Fitting a minibinder to a Prasinovirus TFIIS-type protein

How does a small protein grip a surface where oily side chains sit among histidines and charges of both signs? Covering the nonpolar parts can pay, but each polar group cut off from water needs a new partner. That is the problem posed by a mostly helical site on a TFIIS-type domain-containing protein from an unclassified Prasinovirus.

The target sequence, possibly one domain of the protein: MLSRQYTLEKYAELLSLPKEDTICINLEKSTYNTAIRRTNELGDVPSTENRFFVNRYKHTFLKIKHNLIHSPTLKERILSGELKPKSVLELSHQGLWPGGPYSKLLEENIRQNMKKDWVTNMINDPEYKGMFRCNRCKSYKTTFYQMQTRSADEPMTVFVTCHNCNSRWKS

The starting minibinder, 73 residues long: PPEIYGISKEDVIFILAEYLLEAFMEKEIEEIEERAKEIYEKLGKKAILDYIVQNPELSQEEIIRELIKIADN

Backbone model:
């Protein structure tokens, strides 16, 4: 069930402002208008009787609420006037909470993509030869890694991948 | 990797809920929140975050649909 009054009161609580403050009012209006815009972009009707619209409003509210609670800078950026209420709704998760979980996921995705590209470039060099020869296709286009899969008293297990025929084996 | 595990249980459940909302906009928020908690309980933080990080080419919708399959089987 959609309640604009609840959203307004929650924003006021999180910002430590009276609910009559124009910052709180404008933040709630921006939340509502974002839900209207997103609903219109999907060719749907922004009506309180349409559960898709109501859910989009609730989703937008929960996004802002979560970041107001957890972001170390969002409240202060809003209260100082650095960040206008309308602009808050235009920010990504990374913009709302710098160094938060979405930023950490993005950094790790970038790091994995760079690692993947580096390996791809290395193994596609025609002079590349890995340490192991594939018994299936006789190629040296192989990589390996080591992992402790048993007790510390035992040798590490070597996992080998052939990038010519996609064979994988343990050594 | 250490950076992926600097994300709290609450944040993982929130990420799952946001992914679910984009994929299943017809569902009520309370149903989505409960579903996110269920997926978290079945798979755990590490498996969920590893899957997200290891599949950068997948959309959020593709990721959540696969996580549902894993959790339900």
């Amino acid at each position: 069930m959609l309640s604009r009054q609840y959203t307004l009161e929650k924003y006021a609580e999180l910002l430590s402002l009276p609910k009559e403050d124009t910052i709180c009012i404008n933040l709630e209006k921006s939340t509502y208008n974002t839900a209207i815009r997103r609903t219109n972009e999907l060719g749907d009707v922004p009506s309180t009787e349409n559960r898709f619209f109501v859910n989009r409003y609730k989703h937008t509210f929960l996004k802002i609420k979560h970041n107001l609670i957890h972001s170390p800078t969002l409240k202060e950026r809003i209260l100082s006037g650095e960040l206008k209420p309308k602009s808050v709704l235009e920010l990504s998760h990374q913009g709302l909470w710098p160094g938060g979980p979405y930023s950490k996921l993005l950094e790790e995705n970038i790091r994995q993509n760079m690692k993947k590209d580096w390996v791809t470039n290395m193994i596609n060099d025609p002079e590349y030869k890995g340490m192991f020869r594939c018994n299936r296709c006789k190629s040296y286009k192989t990589t390996f890694y080591q992992m402790q899969t048993r007790s510390a008293d035992e040798p590490m297990t070597v996992f080998v991948t052939c990038h010519n025929c996609n064979s994988r084996w343990k050594s | 990797p250490p950076e992926i595990y600097g994300i709290s249980k609450e944040d993982v459940i929130f990420i799952l809920a946001e992914y679910l909302l984009e994929a299943f906009m017809e569902k009520e928020i309370e149903e989505i929140e409960e579903r996110a908690k269920e997926i978290y309980e079945k798979l755990g933080k590490k498996a969920i975050l590893d899957y997200i990080v290891q599949n950068p080419e997948l959309s959020q919708e593709e990721i959540i649909r696969e996580l549902i399959k894993i959790a339900d089987n």

Nothing here is measured in a lab: both the structures and the effects of each change are computed. Every variant is built on the running best, initially the starting design, and compared with it.

What happens with D11S, E18K and M25P together? Predicted affinity decreases sharply. Originally, binder Asp11 hydrogen-bonds to target His66, binder Glu18 to target His93, and binder Met25 rests against target Phe52 and Arg56. The model cannot place the variant reliably, so there are no new contacts to read. Charge reversal at position 18 is a plausible cause, but the three changes cannot be separated here.

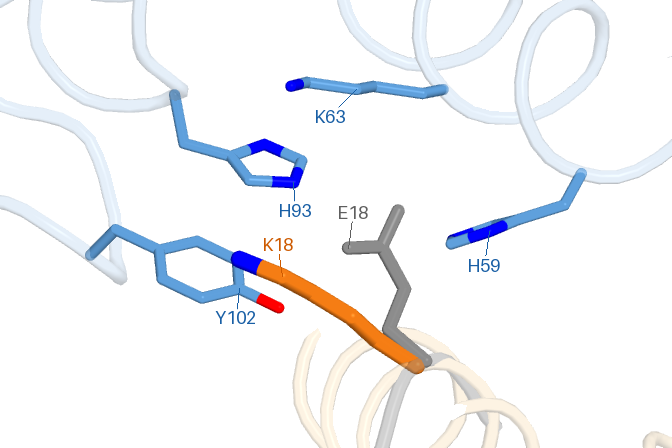
E18K, overlaid on the earlier design's pose, with the old side chain in gray, the new one in orange, and target His59, Lys63, His93 and Tyr102 in blue. Each close-up shows one of several predicted models, with close polar atoms joined by dashes; the discussion ignores those that don't recur across predictions.

How does M25P fare with K42Q and P56A? Predicted binding is stronger, and this variant becomes the running best. In a binder loop, Pro25 keeps target Phe52 but gives up methionine's contacts with Arg56 and Asn55. Binder Ala56 touches target Asn109 as proline did, and position 42 has no lasting contact either way. Elsewhere, binder Glu22 gains a salt bridge to target Arg38, while binder Val53 and Gln54 gain hydrogen bonds to target Asn109 and Gln112. Altered loop stiffness may help the helices settle, though no one change can take the credit.

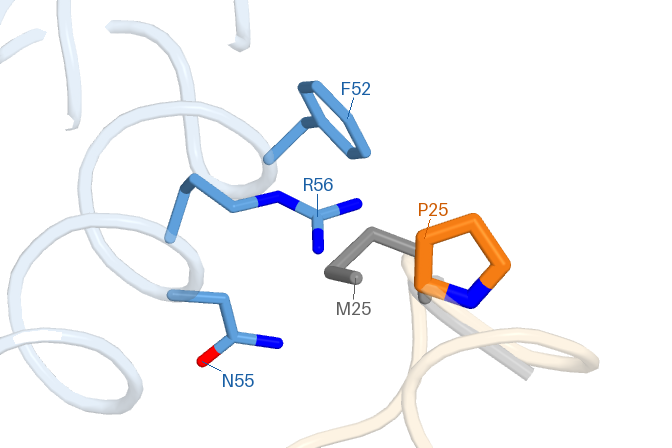
M25P beside target Phe52, Asn55 and Arg56.

What does E18K do alone? The variant is far less likely to bind, by the model, and has no dependable placement. Glu18, on the binder's first helix, hydrogen-bonds to target His59 and His93. Lysine's charged amine cannot accept hydrogen bonds as a carboxylate does, which probably explains the loss.

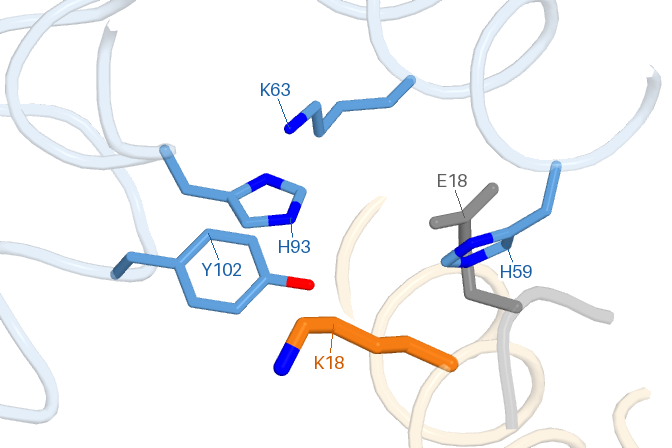
E18K among target His59, Lys63, His93 and Tyr102.

What about F14L, K27R and A56K? Predicted binding is weaker. Binder Phe14 lies against target His66, His93 and Tyr102, whereas leucine reaches only His66. The binder's new Arg27 and Lys56 preserve the contacts with target Asn55 and Asn109, but its Glu18 loses the hydrogen bond to target His59. The missing aromatic ring is a reasonable suspect, although added positive charge could also matter.

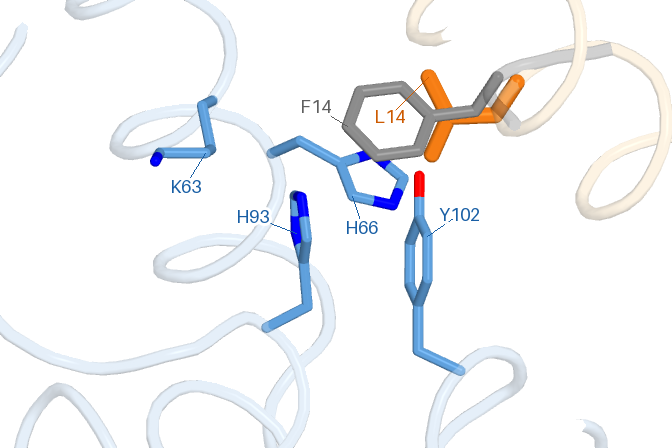
F14L with target His66, His93 and Tyr102.

Do P2I and Q54F make a difference? Predicted affinity is essentially unchanged, and neither is kept. Near the binder's N-terminus, Ile2 reaches target Glu108 and Gln112, where proline had no steady partner. Binder Phe54 lies against Gln112 in place of glutamine's hydrogen bond, and the salt bridge to target Arg38 disappears. New packing may roughly offset the lost polar contacts.

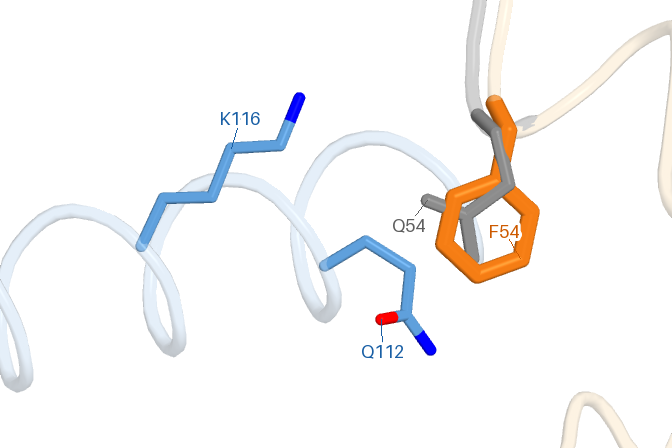
Q54F near target Gln112 and Lys116.

How does the design respond to L49M? Predicted affinity decreases. On the binder's third helix, both leucine and methionine touch target Leu105, but the variant loses the hydrogen bonds to target Asn109 and Gln112 and the salt bridge to Arg38. The longer, more flexible side chain may seat the helix differently, so even a conservative swap can have distant effects.

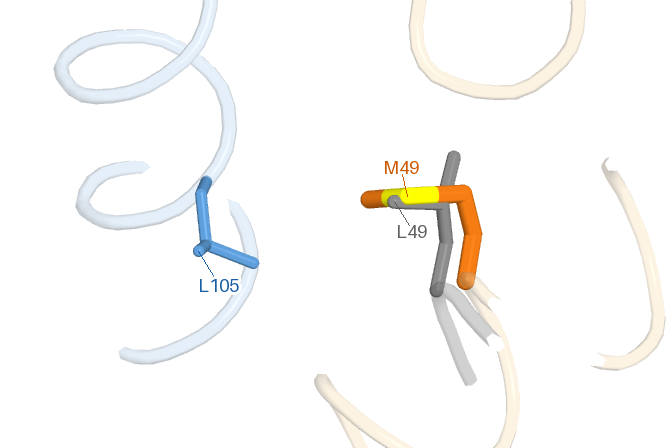
L49M next to target Leu105.

What follows from I15F and V53H? The model rates this variant less likely to bind. Binder Phe15 extends isoleucine's contact with target Tyr102 to Pro101 and Leu105. Binder His53, however, retains only target Glu108, dropping valine's contacts with Asn109 and Gln112, including a backbone hydrogen bond. A polar ring may fit this spot poorly, though the larger Phe15 could share the blame.

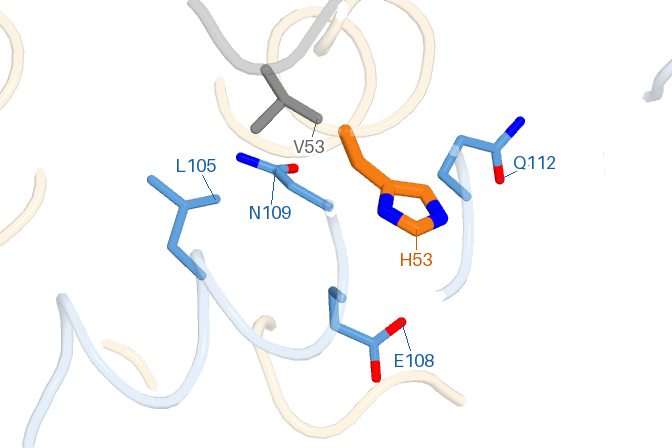
V53H facing target Leu105, Glu108, Asn109 and Gln112.

Where do P2R, I7E and E28T lead? Predicted binding is much weaker, and no trustworthy complex emerges. In the running best, binder Pro2 and Glu28 make little contact, while Ile7 nestles against target Pro101, Lys104 and Leu105. Putting a carboxylate on that largely nonpolar patch is the likeliest problem, since charges are costly to strip of water.

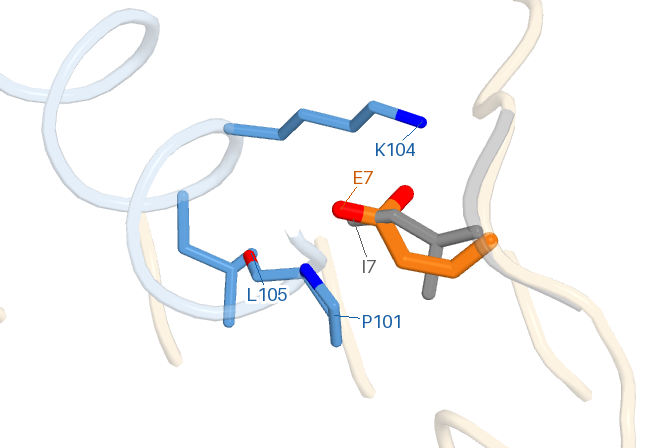
I7E, overlaid on the earlier design's pose, with target Pro101, Lys104 and Leu105.

And P2S by itself? Predicted affinity increases, giving a new running best. Unlike proline, binder Ser2 hydrogen-bonds to target Glu108, and nearby binder Ile4 now settles onto target Lys104, Leu105 and Glu108. Binder Gly6 loses its backbone bond to Lys104, and binder Phe14 its contact with target Tyr102. Serine offers both a hydroxyl and a freer backbone, which may let this end of the chain lie along the target.

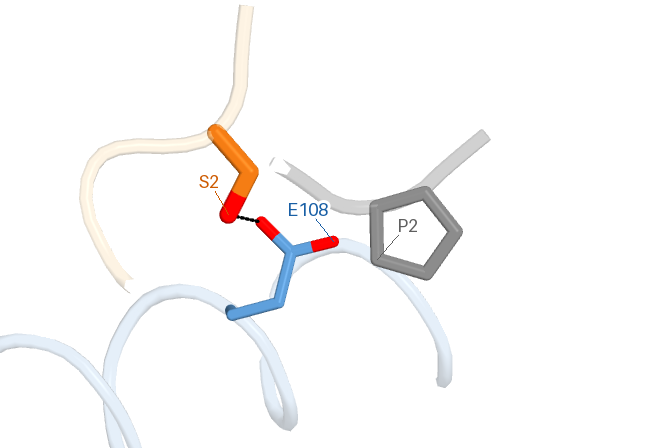
P2S beside target Glu108, with the old binder overlaid on the new pose.

What is the effect of F14T, E18Q and V53K? Predicted affinity decreases steeply. Binder Thr14 keeps target His66 but loses His93, and binder Gln18 merely touches His93, without glutamate's hydrogen bonds. Binder Lys53 loses valine's hold on target Asn109. New contacts with target Lys116 do not compensate, perhaps because the histidine region is disturbed from two positions at once.

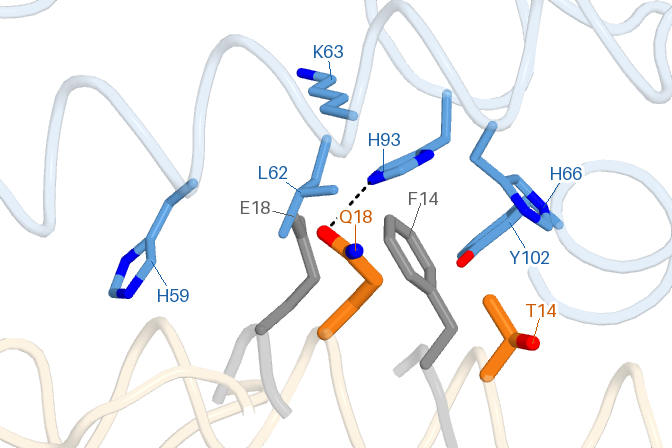
E18Q and F14T among target His59, His66, His93 and Tyr102.

How does I15F do when paired with V53I? Predicted binding is weaker. Binder Phe15 again spreads across target Pro101, Tyr102 and Leu105, and binder Ile53 keeps valine's contacts while adding Leu105. Meanwhile, binder Ile4 leaves target Lys104 and binder Glu26 leaves target Phe52. Crowding is possible, but the contacts do not clearly explain the result.

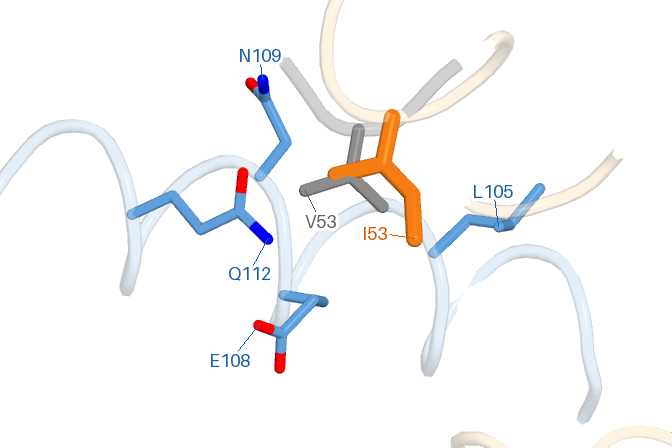
V53I alongside target Leu105, Glu108, Asn109 and Gln112.

What does F14Q do on its own? The variant is less likely to bind, by the model. Binder Gln14 touches target His66 but no longer His93, and binder Glu18 loses its hydrogen bond to target His59. This isolated change suggests that phenylalanine's broad, flat ring spans the histidines in a way a flexible amide cannot.

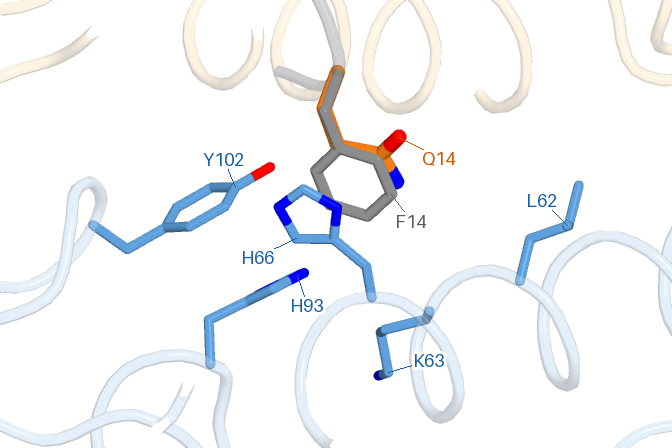
F14Q with target Leu62, His66, His93 and Tyr102.

What comes of I7D, E18R and E26Q? Predicted binding is far weaker, with no reliable arrangement to inspect. Aspartate replaces the isoleucine covering target Pro101 and Leu105, and arginine replaces the acid bonded to target His59 and His93. Either could be costly. Binder Glu26 hydrogen-bonds through its backbone, so glutamine there seems a less likely cause.

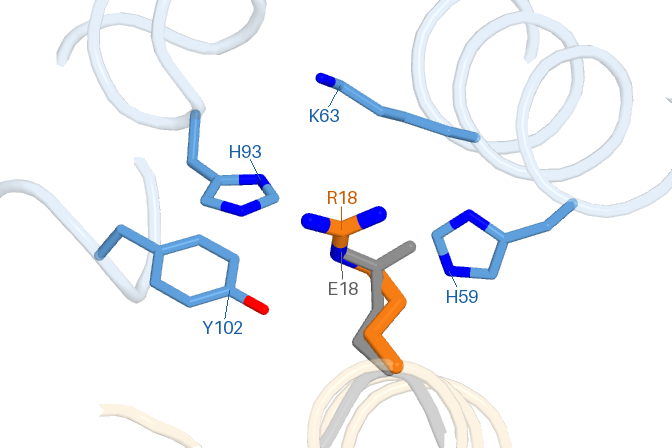
E18R near target His59, Lys63, His93 and Tyr102.

How about I7Y, E26Q and I29M? By the model, this variant is much less likely to bind, and its position on the target is uncertain. Tyrosine may be too bulky for binder Ile7's place beside target Pro101, Lys104 and Leu105. But methionine could also upset binder Ile29's fit against target Lys58 and Leu62, and E26Q is never tested alone.

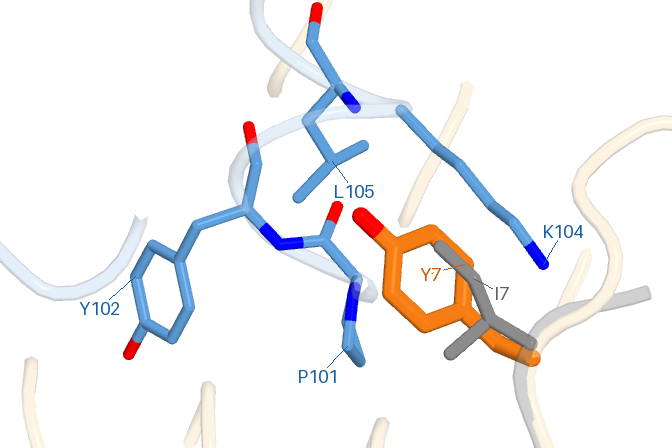
I7Y, overlaid on the earlier design's pose, with target Pro101, Tyr102, Lys104 and Leu105.

What do two threonines, D11T and F14T, bring? Predicted affinity decreases. Binder Thr11 keeps target Pro101 but lacks aspartate's hydrogen bond to His66 and contact with Trp97. Binder Thr14 loses target His93, and the bond from binder Glu18 to target His59 goes too. This resembles F14Q, so removing the ring may be explanation enough.

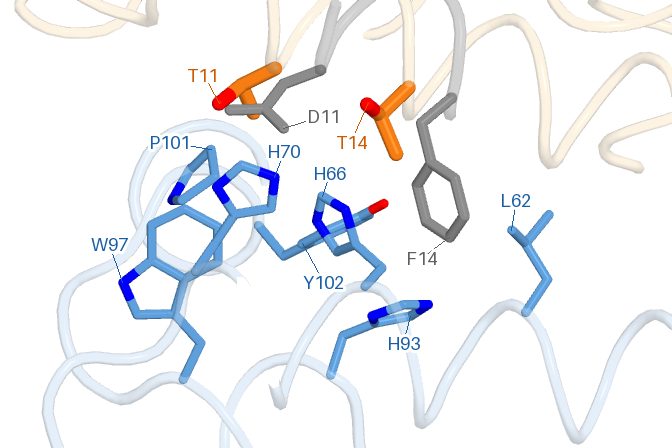
D11T and F14T facing target His66, His93, Trp97 and Pro101.

What happens when D11S accompanies E18D? Predicted binding is stronger, and both changes join the running best. Binder Asp18 keeps the hydrogen bonds to target His59 and His93 and adds one to Tyr102. Binder Ser11 retains only target Pro101, while binder Leu49 regains target Leu105. The shorter acid may position its carboxylate better, although the two changes are not tested separately. Evidently the design can do without Asp11's hydrogen bond.

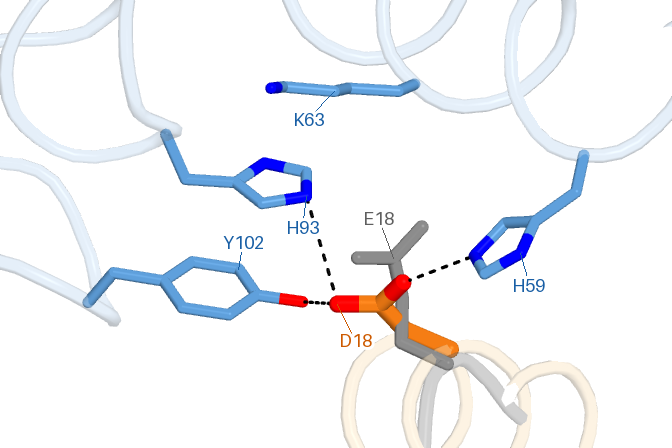
E18D among target His59, Lys63, His93 and Tyr102.

How do E3D and F14H play out? There is a large decrease in predicted affinity. Binder Asp3 avoids glutamate's close approach to the like-charged target Glu107, but binder Ser2 loses its bond to target Glu108, and binder Ile4 leaves target Lys104 and Leu105. Binder His14, though aromatic, holds target His66 without His93. Either region could be responsible.

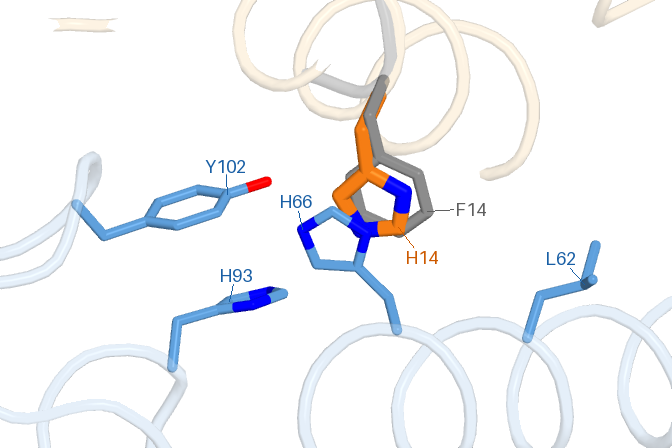
F14H beside target Leu62, His66, His93 and Tyr102.

What results from F14Q, P25T and I29D? Predicted binding becomes much weaker. Binder Gln14 again loses target His93, and binder Thr25 trades target Phe52 for Arg56. Binder Asp29 gains a salt bridge to target Lys58, but also sets a charge against nonpolar Leu62, where isoleucine used to lie. With the binder's Ser2 and Ile4 losing contacts as well, the new ion pair apparently cannot repay the cost.

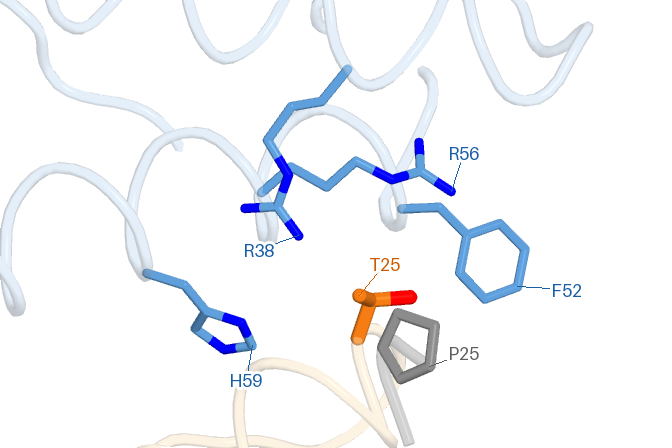
P25T with target Arg38, Phe52, Arg56 and His59.

The best design overall carries P2S, D11S, E18D, M25P, K42Q and P56A. Its interface is modelled with confidence, and its predicted binding is far stronger than the starting design's.

Its sequence: PSEIYGISKESVIFILADYLLEAFPEKEIEEIEERAKEIYEQLGKKAILDYIVQNAELSQEEIIRELIKIADN

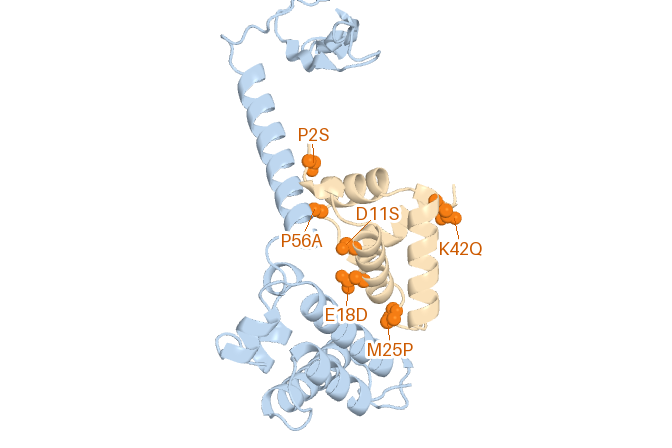
The whole final complex, with the target in pale blue, the binder in pale orange, and side chains that differ from the start as orange spheres.

So what does this target want from a binder? At its histidine cluster, the predictions favor an acid and a nonpolar ring on neighboring helical turns. Binder Asp18 hydrogen-bonds to target His59, His93 and Tyr102, with glutamate also workable, while binder Phe14 spans target His66 and His93. Every variant that removes the acid or replaces the phenylalanine has weaker predicted binding. Nearby, a small serine suffices at binder position 11.

Along the target helix from Pro101 to Gln112, the predictions favor aliphatic side chains: the binder's Ile4, Ile7, Ile15, Leu49, Ile52 and Val53, with Ser2 offering a hydroxyl to target Glu108. Across the site, the binder loop from Pro25 to Lys27 covers target Phe52 and uses its backbone to bond with target Arg51 and Asn55. Binder Ile29 lies on target Leu62, and binder Glu22 and Glu28 pair with target Arg38 and Lys58.

The clearest things to avoid in the binder, by the model, are lysine at 18, glutamine at 14 and methionine at 49, each tested alone. Combined changes also argue against charge or bulk at 7, larger side chains at 15 and 53, and an acid at 29. Throughout, the predictions favor a side chain that fits its patch and leaves its neighbors' contacts in place over one that simply touches more of the target.